Mutating a minibinder against a DUF1844 protein

The target is a DUF1844 domain-containing protein from a Marinimicrobia bacterium.

Target sequence: MTLQSGLTEDQLFDQLISSIVHTAWLALGRMKHPHTGKVETNLKQAAITIDMLDMLYKRLDRSLKPEEDAYLSSLLGELKDTYEEEIRRQSSGNSSDAPEANA

Starting minibinder: GSPRRRFFFNFIRSFFYHLEYYLRSSPRGKLSPENIEKLEEFMAEKAEKLYDEVFSNEPGLSTEDIIDIENEIIDEFMELVRKLLA

Here is the predicted structure of the unmutated complex.
């Protein structure tokens, strides 16, 4: 019995992954917070969040349907690449190399 | 449908739940019921267009592509709120 009737395990899985991915994009400084309209970057939180998704992916391993494996692998790649870009941008000492945060 | 399609549907829905939560929480008491209805219509129109863009075309959009569109929606939403509060 679930506390919230009407949600399947697939729906719960999608909501969990969606929540982690949204949290990662917010922490990477690439998504605006809906309640303020502002970007608030926290790369320590981004790393933890991406590590959580990576841990889930590895633990689920052979339990994932092939299409689930594919989209989680793609999401992890996308998030890790973005994290590495942000780390390089902040640690370069030259803050002008990627100044497209304000459009 | 497919697990990827299922995920992206919920990913987009989660975003609009947050805008809905903001609408009912943050500007509450400052907006008339008529103005709240205009913001609800705005969100419904943007959700329909975003679902159509993601699911009517090739499934090549990344979550970053979707986030870029959602940032534009947030900008337009906040501008509409400002105009309705003026």
């Amino acid at each position: 019995m679930t506390l919230q009737s009407g949600l399947t395990e697939d729906q719960l899985f999608d909501q969990l992954i969606s929540s982690i991915v949204h949290t990662a994009w917010l922490a990477l400084g690439r998504m605006k917070h809906p309640h303020t309209g502002k970007v608030e970057t926290n790369l320590k939180q981004a790393a933890i969040t991406i590590d959580m998704l990576d841990m889930l992916y590895k633990r689920l391993d052979r339990s994932l349907k092939p299409e689930e494996d594919a989209y989680l692998s793609s999401l992890l790649g996308e998030l890790k690449d973005t994290y590495e870009e942000e780390i390089r941008r902040q640690s370069s000492g030259n803050s002008s190399d990627a100044p497209e945060a304000n459009a | 449908g497919s697990p990827r399609r299922r995920f992206f549907f919920n990913f987009i829905r989660s975003f609009f739940y947050h805008l809905e939560y903001y609408l009912r929480s943050s500007p509450r008491g400052k907006l008339s019921p008529e103005n709240i209805e205009k913001l609800e219509e705005f969100m419904a129109e943007k959700a329909e267009k975003l679902y159509d863009e993601v699911f009517s075309n090739e499934p090549g959009l990344s979550t970053e592509d979707i986030i870029d569109i959602e940032n534009e929606i947030i900008d337009e939403f906040m501008e509409l709120v400002r105009k309705l509060l003026a």

Every structure and binding effect here is a prediction drawn from computer-built interfaces, with nothing measured in the lab.

Step 1. Are the binder mutations R4I, F11N, Y22Q and E64F tolerated without loss of affinity? Prediction: no, affinity is lost. In the binder's first helix, F11 lies against target S18, V21 and H22, a patch the small, polar asparagine only grazes. I4 gives up target Y71, and Q22 shifts from target H35 to P34. In the third helix, F64 keeps target W25 but cannot replace glutamate's salt bridge to R30. Any of these could contribute, and the starting design remains the current lead.

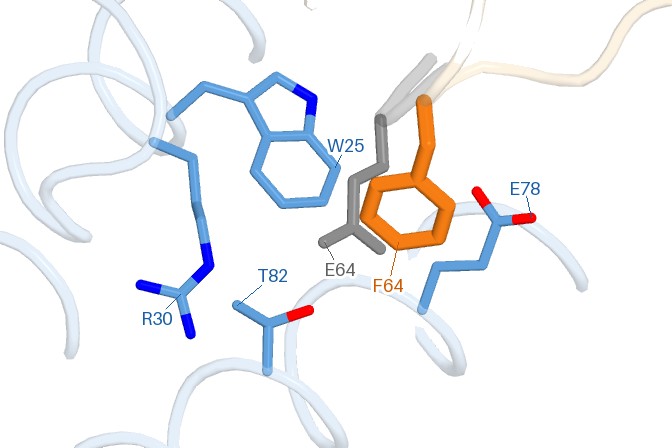
E64F beside target W25, R30, E78 and T82, with the old side chain gray, the new one orange and target residues blue. In every panel, a dashed line is a polar contact in that particular model; the text counts only contacts that most of the models share.

Step 2. Any binding penalty from R4W, R6Y, F11T and I67Q? Prediction: yes, a large one, and the binder has no reliable placement. In the current lead, R6 forms salt bridges with target D10, D14 and E68, which neutral tyrosine cannot do. Binder F11 and I67 supply hydrophobic surface, the latter against target W25 and M31. Losing charge and packing together may be too much.

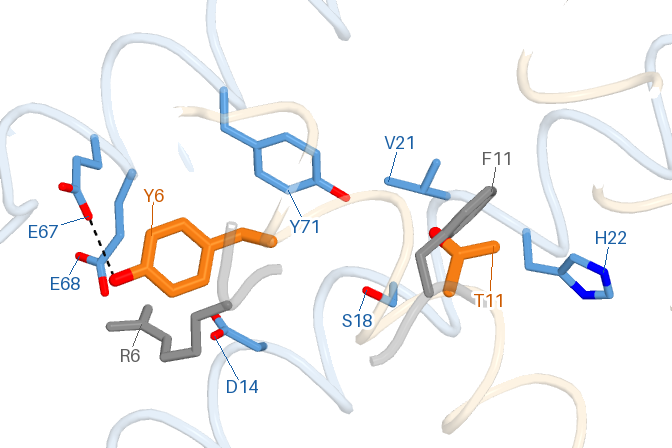
R6Y and F11T among target D14, S18, V21, H22, E68 and Y71.

Step 3. Is S14V affinity-enhancing, affinity-reducing or affinity-neutral? Prediction: affinity-reducing. Valine in the first helix rests against target S18 and H22, which serine only brushes, but binder R6 loses its salt bridge to target D10. The branched side chain may nudge the helix, so a closer local fit need not help the whole interface.

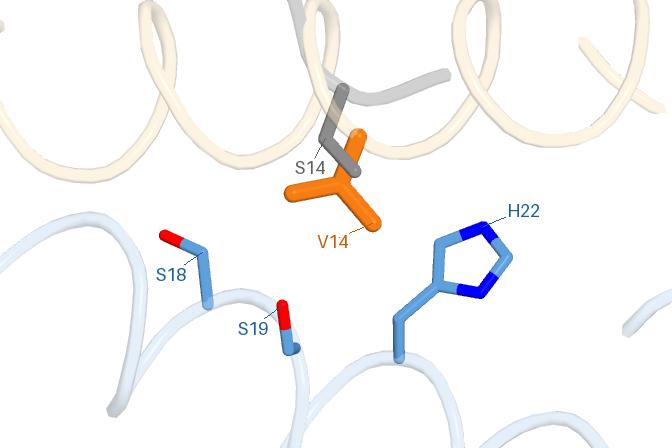
S14V next to target S18, S19 and H22.

Step 4. Is M78H likely to harm binding? Prediction: no, it is likely neutral. Methionine in the third helix leans on H35 in a target loop, whereas histidine hydrogen bonds to the backbone of neighboring P34. Binder R6 again loses target D10, while F11 gains target W25. The trades appear to cancel, and the current lead keeps M78.

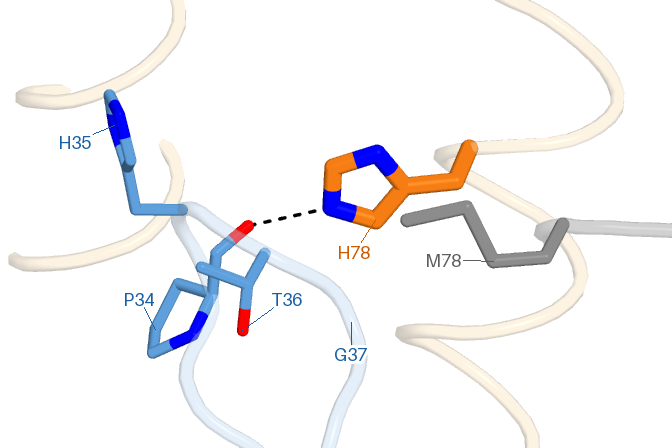
M78H beside target P34, H35, T36 and G37.

Step 5. With S2K, R6I, F15Y and E64A, would the binder hold the target more firmly? Prediction: no, far less firmly, with no convincing bound arrangement. Isoleucine cannot pair with the target acids around binder R6, and alanine removes the salt bridge from binder E64 to target R30. Those lost charges are plausible causes, though the changes at binder S2, near target E67, and F15, against target M31, could also matter.

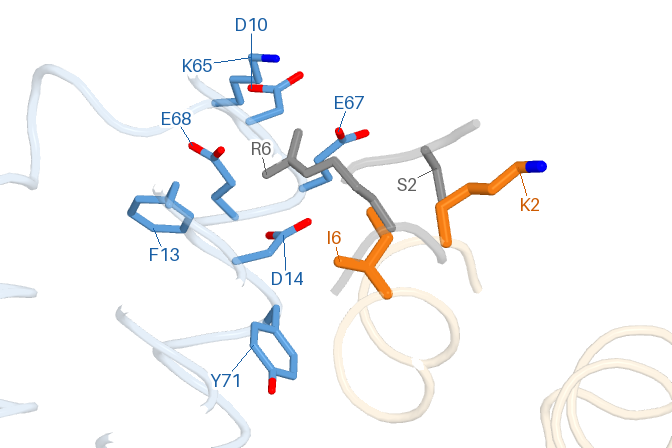
R6I and S2K near target D10, D14, K65, E67, E68 and Y71.

Step 6. Does combining R6Q, F7L, F11L and E64P improve, impair or maintain binding? Prediction: it likely impairs it. Q6 only skims target D14, with all of arginine's salt bridges gone. L7 retains target Y71 and L75 but no longer reaches I17 or S18, and P64 loses the salt bridge to target R30. L11 preserves phenylalanine's partners, so the other mutations look more suspect.

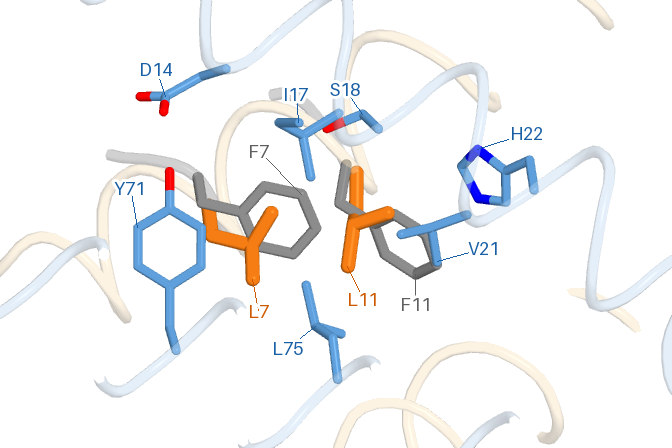
F7L and F11L facing target I17, S18, V21, H22, Y71 and L75.

Step 7. Can the binder take F7I, I67R and I74Y and keep its affinity? Prediction: no, affinity falls sharply, and the model cannot place the binder with confidence. All three sites make hydrophobic contacts in the current lead. Arginine would bring positive charge to target W25 and M31, near R30, while tyrosine might crowd target K32 and P34. Their effects cannot be separated here.

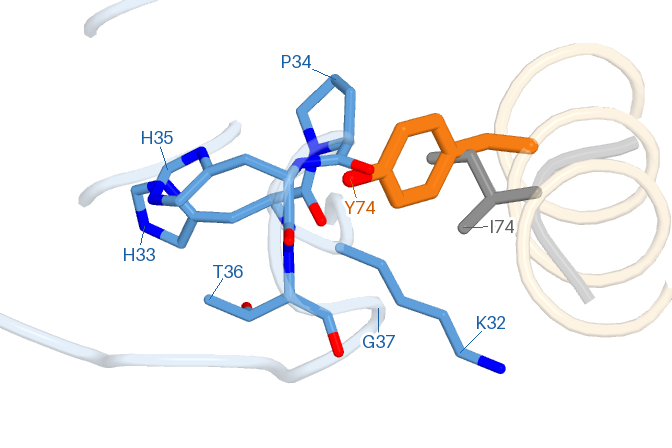
I74Y, overlaid on the earlier design's pose, beside the target loop from K32 to G37.

Step 8. Does I74M carry a binding penalty? Prediction: yes, a heavy one. Methionine keeps isoleucine's contacts with target K32 and P34 and even reaches G37. Elsewhere, binder R6 loses its salt bridge to target E68, N10 leaves target D14, and L19 leaves target P34. Compact isoleucine may seat the third helix better against this loop, but the contacts do not fully explain so large a drop.

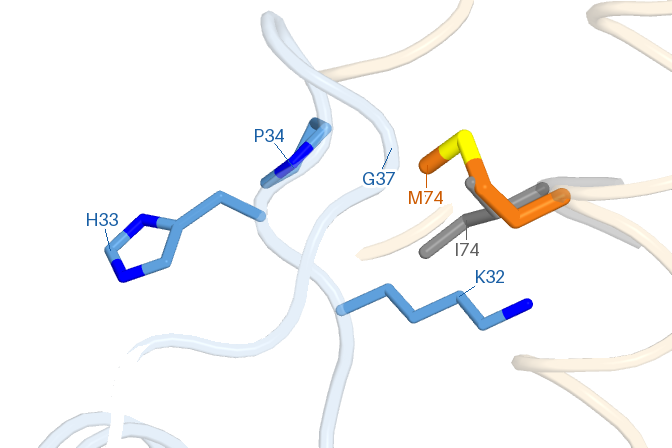
I74M against target K32, H33, P34 and G37.

Step 9. Does F7I alone enhance affinity, reduce it or leave it unchanged? Prediction: it reduces affinity. The phenylalanine ring spans target I17, S18, Y71 and L75, while isoleucine reaches only the last two. Next door, binder R6 swaps its salt bridge with target D10 for one with E67. In this setting, the smaller side chain seems to leave the patch underfilled.

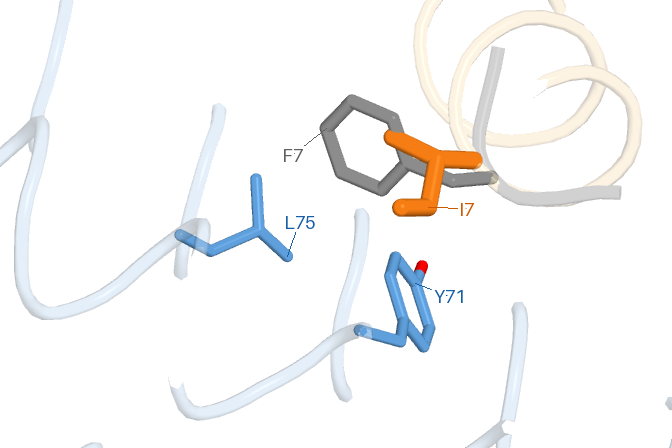
F7I beside target Y71 and L75, with the old binder overlaid on the new pose.

Step 10. Are F11W, L19V and M78P likely to be harmful to binding? Prediction: yes, very harmful. W11 trades target S18 for W25 and hydrogen bonds to H22, and V19 still touches target P34. P78 loses target H35, and proline, lacking a backbone amide hydrogen, may also distort the binder's third helix.

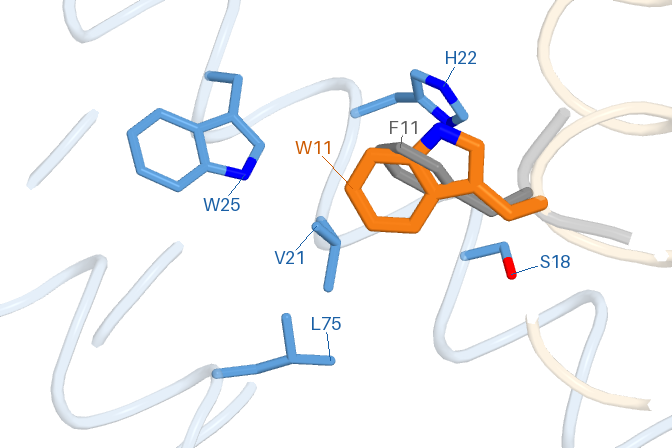
F11W among target S18, V21, H22, W25 and L75.

Step 11. Would F11W by itself tighten the binder's grip? Prediction: no, the grip loosens. The larger ring extends to target W25 and M31 but leaves S18, and binder T63 and E64 lose hydrogen bonds to target W25 and E78, respectively. The extra bulk may unsettle these neighbors. The loss is smaller than in step 10, suggesting that L19V, M78P or both add harm there.

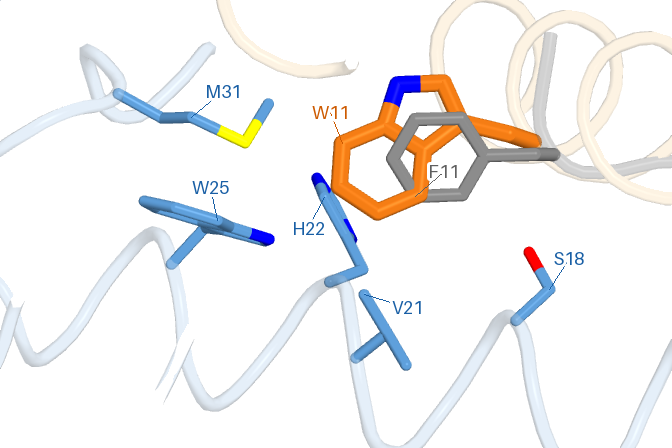
F11W with target S18, V21, H22, W25 and M31.

Step 12. What does S2H do to binding? Prediction: it likely improves it. Serine in the binder's N-terminal loop only grazes target E67, and histidine has no lasting target contact. Elsewhere, binder N10 gains a hydrogen bond to target D14, and T63 exchanges its hydrogen bond to target W25 for packing. Both shifts also appear in step 10, so the contacts do not explain the gain. S2H is carried into the current lead.

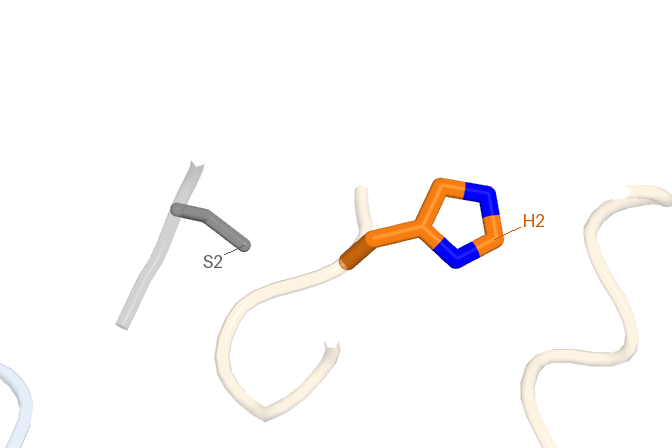
S2H, with the old binder overlaid on the new pose and no target residue close enough to draw.

Step 13. Are F7I, N10A and E41T tolerated without loss of affinity? Prediction: yes, and affinity even improves. I7 now lies against target D14, I17, S18 and Y71, while binder F11 picks up target L75 and W25. A10 loses asparagine's hydrogen bond to target D14 but gains a backbone one with S18. T41, in the second helix, makes no steady target contact.

F7I alone is unfavorable in step 9, so its surroundings evidently matter. Perhaps smaller side chains at both 7 and 10 let the first helix settle closer, though no variant isolates that pairing. All three mutations join the current lead.

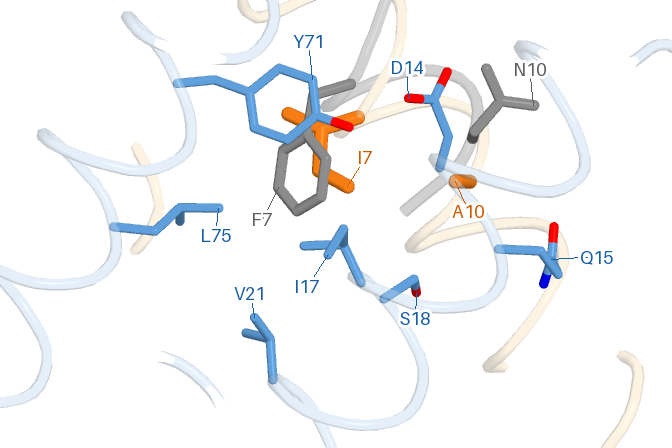
F7I and N10A facing target D14, Q15, I17, S18, Y71 and L75.

Step 14. Any binding cost to G1H, R4Q, F15A and P27L? Prediction: none; they bring a bonus. Binder R4, by now paired with target E78, becomes a glutamine that just brushes S74. A15 gives up target M31, and neither H1 nor L27 steadily touches the target. Meanwhile, binder A10 gains packing and a backbone hydrogen bond with target Q15. A better-seated first helix could outweigh the losses, but no single mutation can take the credit. All four are kept.

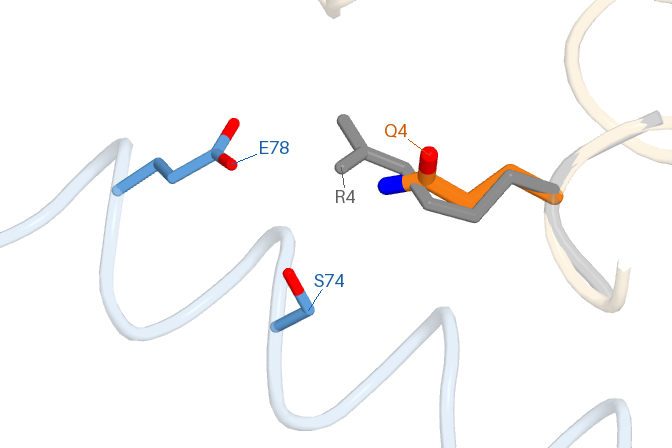
R4Q near target S74 and E78.

Step 15. Taken together, are R6M, A10S, I67L and E70P affinity-enhancing, affinity-reducing or affinity-neutral? Prediction: strongly affinity-reducing, with no dependable pose. Methionine cannot keep R6's salt bridges to the target acids. Proline removes binder E70's hydrogen bond to target H22 and may kink the third helix. The subtler changes also fall at contact sites, with A10 against target D14 and Q15, and I67 against target W25, R30 and M31. The current lead stands.

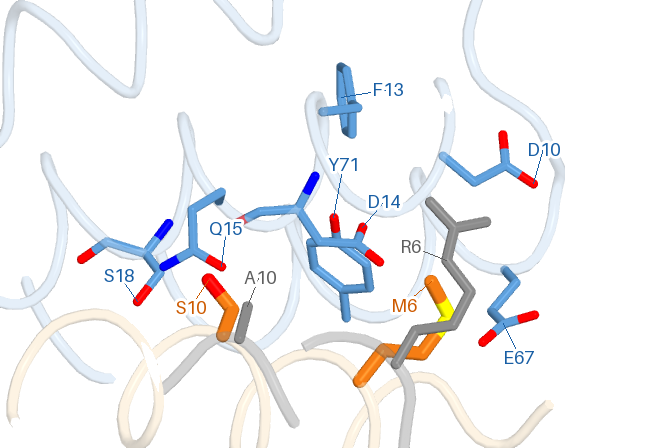
R6M and A10S, overlaid on the earlier design's pose, near target D10, D14, Q15, S18 and Y71.

Step 16. Are R6W, I7K, A10S and D75E likely to hurt binding? Prediction: yes, severely, and the model finds no trustworthy complex. Tryptophan removes the charge facing target D10, D14 and E68, while lysine puts one against the hydrophobic parts of target I17 and Y71. Both look like poor matches. S10 adds a hydroxyl at a close contact, and E75 lengthens the acid that pairs with target K32, with unknown individual effects.

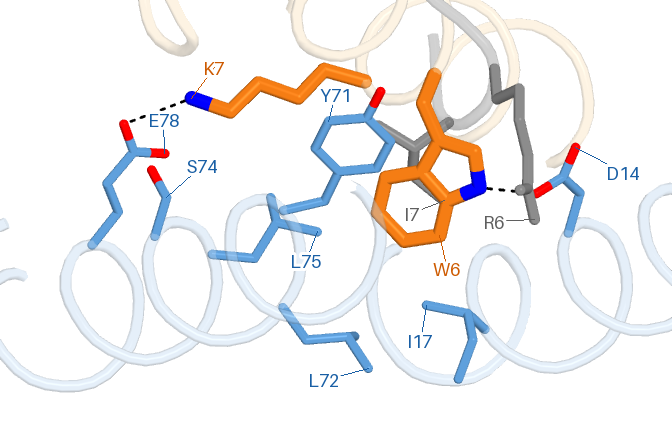
R6W and I7K near target D14, I17, Y71, L75 and E78.

Step 17. Would N71P make the binder hold on more firmly? Prediction: no, much less firmly, and its position on the target becomes uncertain. Binder N71 hydrogen bonds to the backbone of target R30 and K32, fastening the third helix to that loop. Proline cannot reproduce those bonds and tends to break helices, and either effect could account for the result.

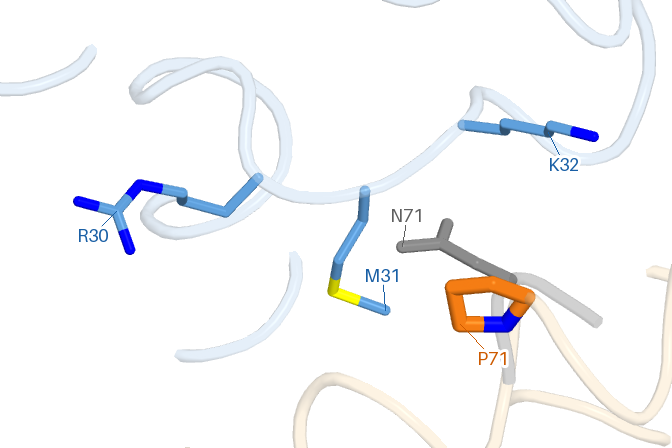
N71P beside target R30, M31 and K32.

Step 18. Do P3A, A44R and D65Q improve, impair or maintain binding? Prediction: they likely impair it greatly. A3 rests on target E67, which proline only skims, and positions 44 and 65 have no steady target contact before or after. Binder S14 loses target H22, while T63 gains target W25. These modest shifts do not explain the drop, and the mutations are discarded.

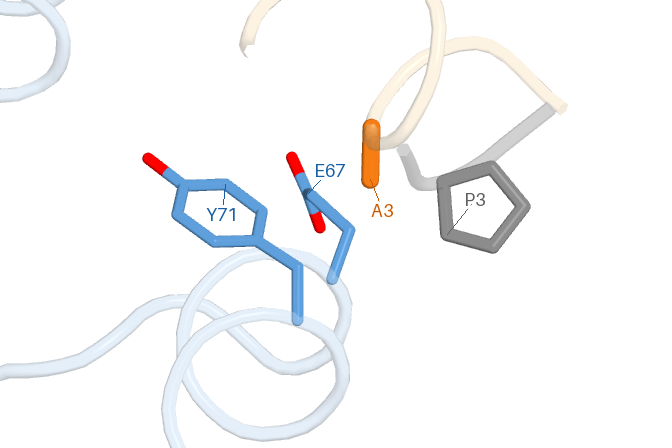
P3A next to target E67 and Y71.

The best design overall comes from step 14 and carries G1H, S2H, R4Q, F7I, N10A, F15A, P27L and E41T. It is predicted to bind far better than the starting design, with a confidently modelled interface.

Final minibinder: HHPQRRIFFAFIRSAFYHLEYYLRSSLRGKLSPENIEKLETFMAEKAEKLYDEVFSNEPGLSTEDIIDIENEIIDEFMELVRKLLA

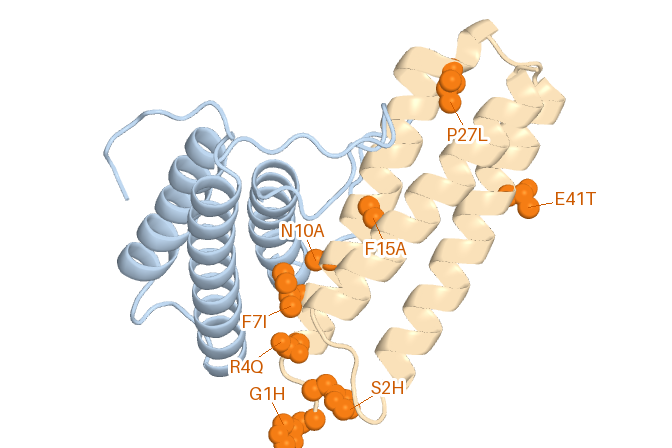
The whole final complex, with the target pale blue, the binder pale orange and side chains that differ from the start as orange spheres.

So what does this target want? On the binder's first helix, the predictions favor a positive charge at position 6, where arginine meets target D10, D14 and E68. Every replacement fares worse, although each comes with other mutations. Position 11 suits a hydrophobic side chain of phenylalanine's size over target V21, H22, W25 and L75. Isoleucine at 7, against target I17 and Y71, is favored in a background that includes alanine at 10, and serine is preferred to valine at 14.

On the third helix, the predictions favor hydrophobic I67 against target W25 and M31, and compact I74 against target K32 and P34. Polar partners complete this face: binder N71 bonds to the target loop's backbone, D75 pairs with target K32, and T63 and E70 hydrogen bond to target E78 and H22, respectively. Position 78 accepts methionine or histidine.

The predictions argue against prolines in the third helix, charges at the hydrophobic sites, tryptophan at 11 and methionine at 74. They also favor judging each side chain in its context, since extra contacts can accompany weaker modelled binding, and even positions that do not touch the target can matter.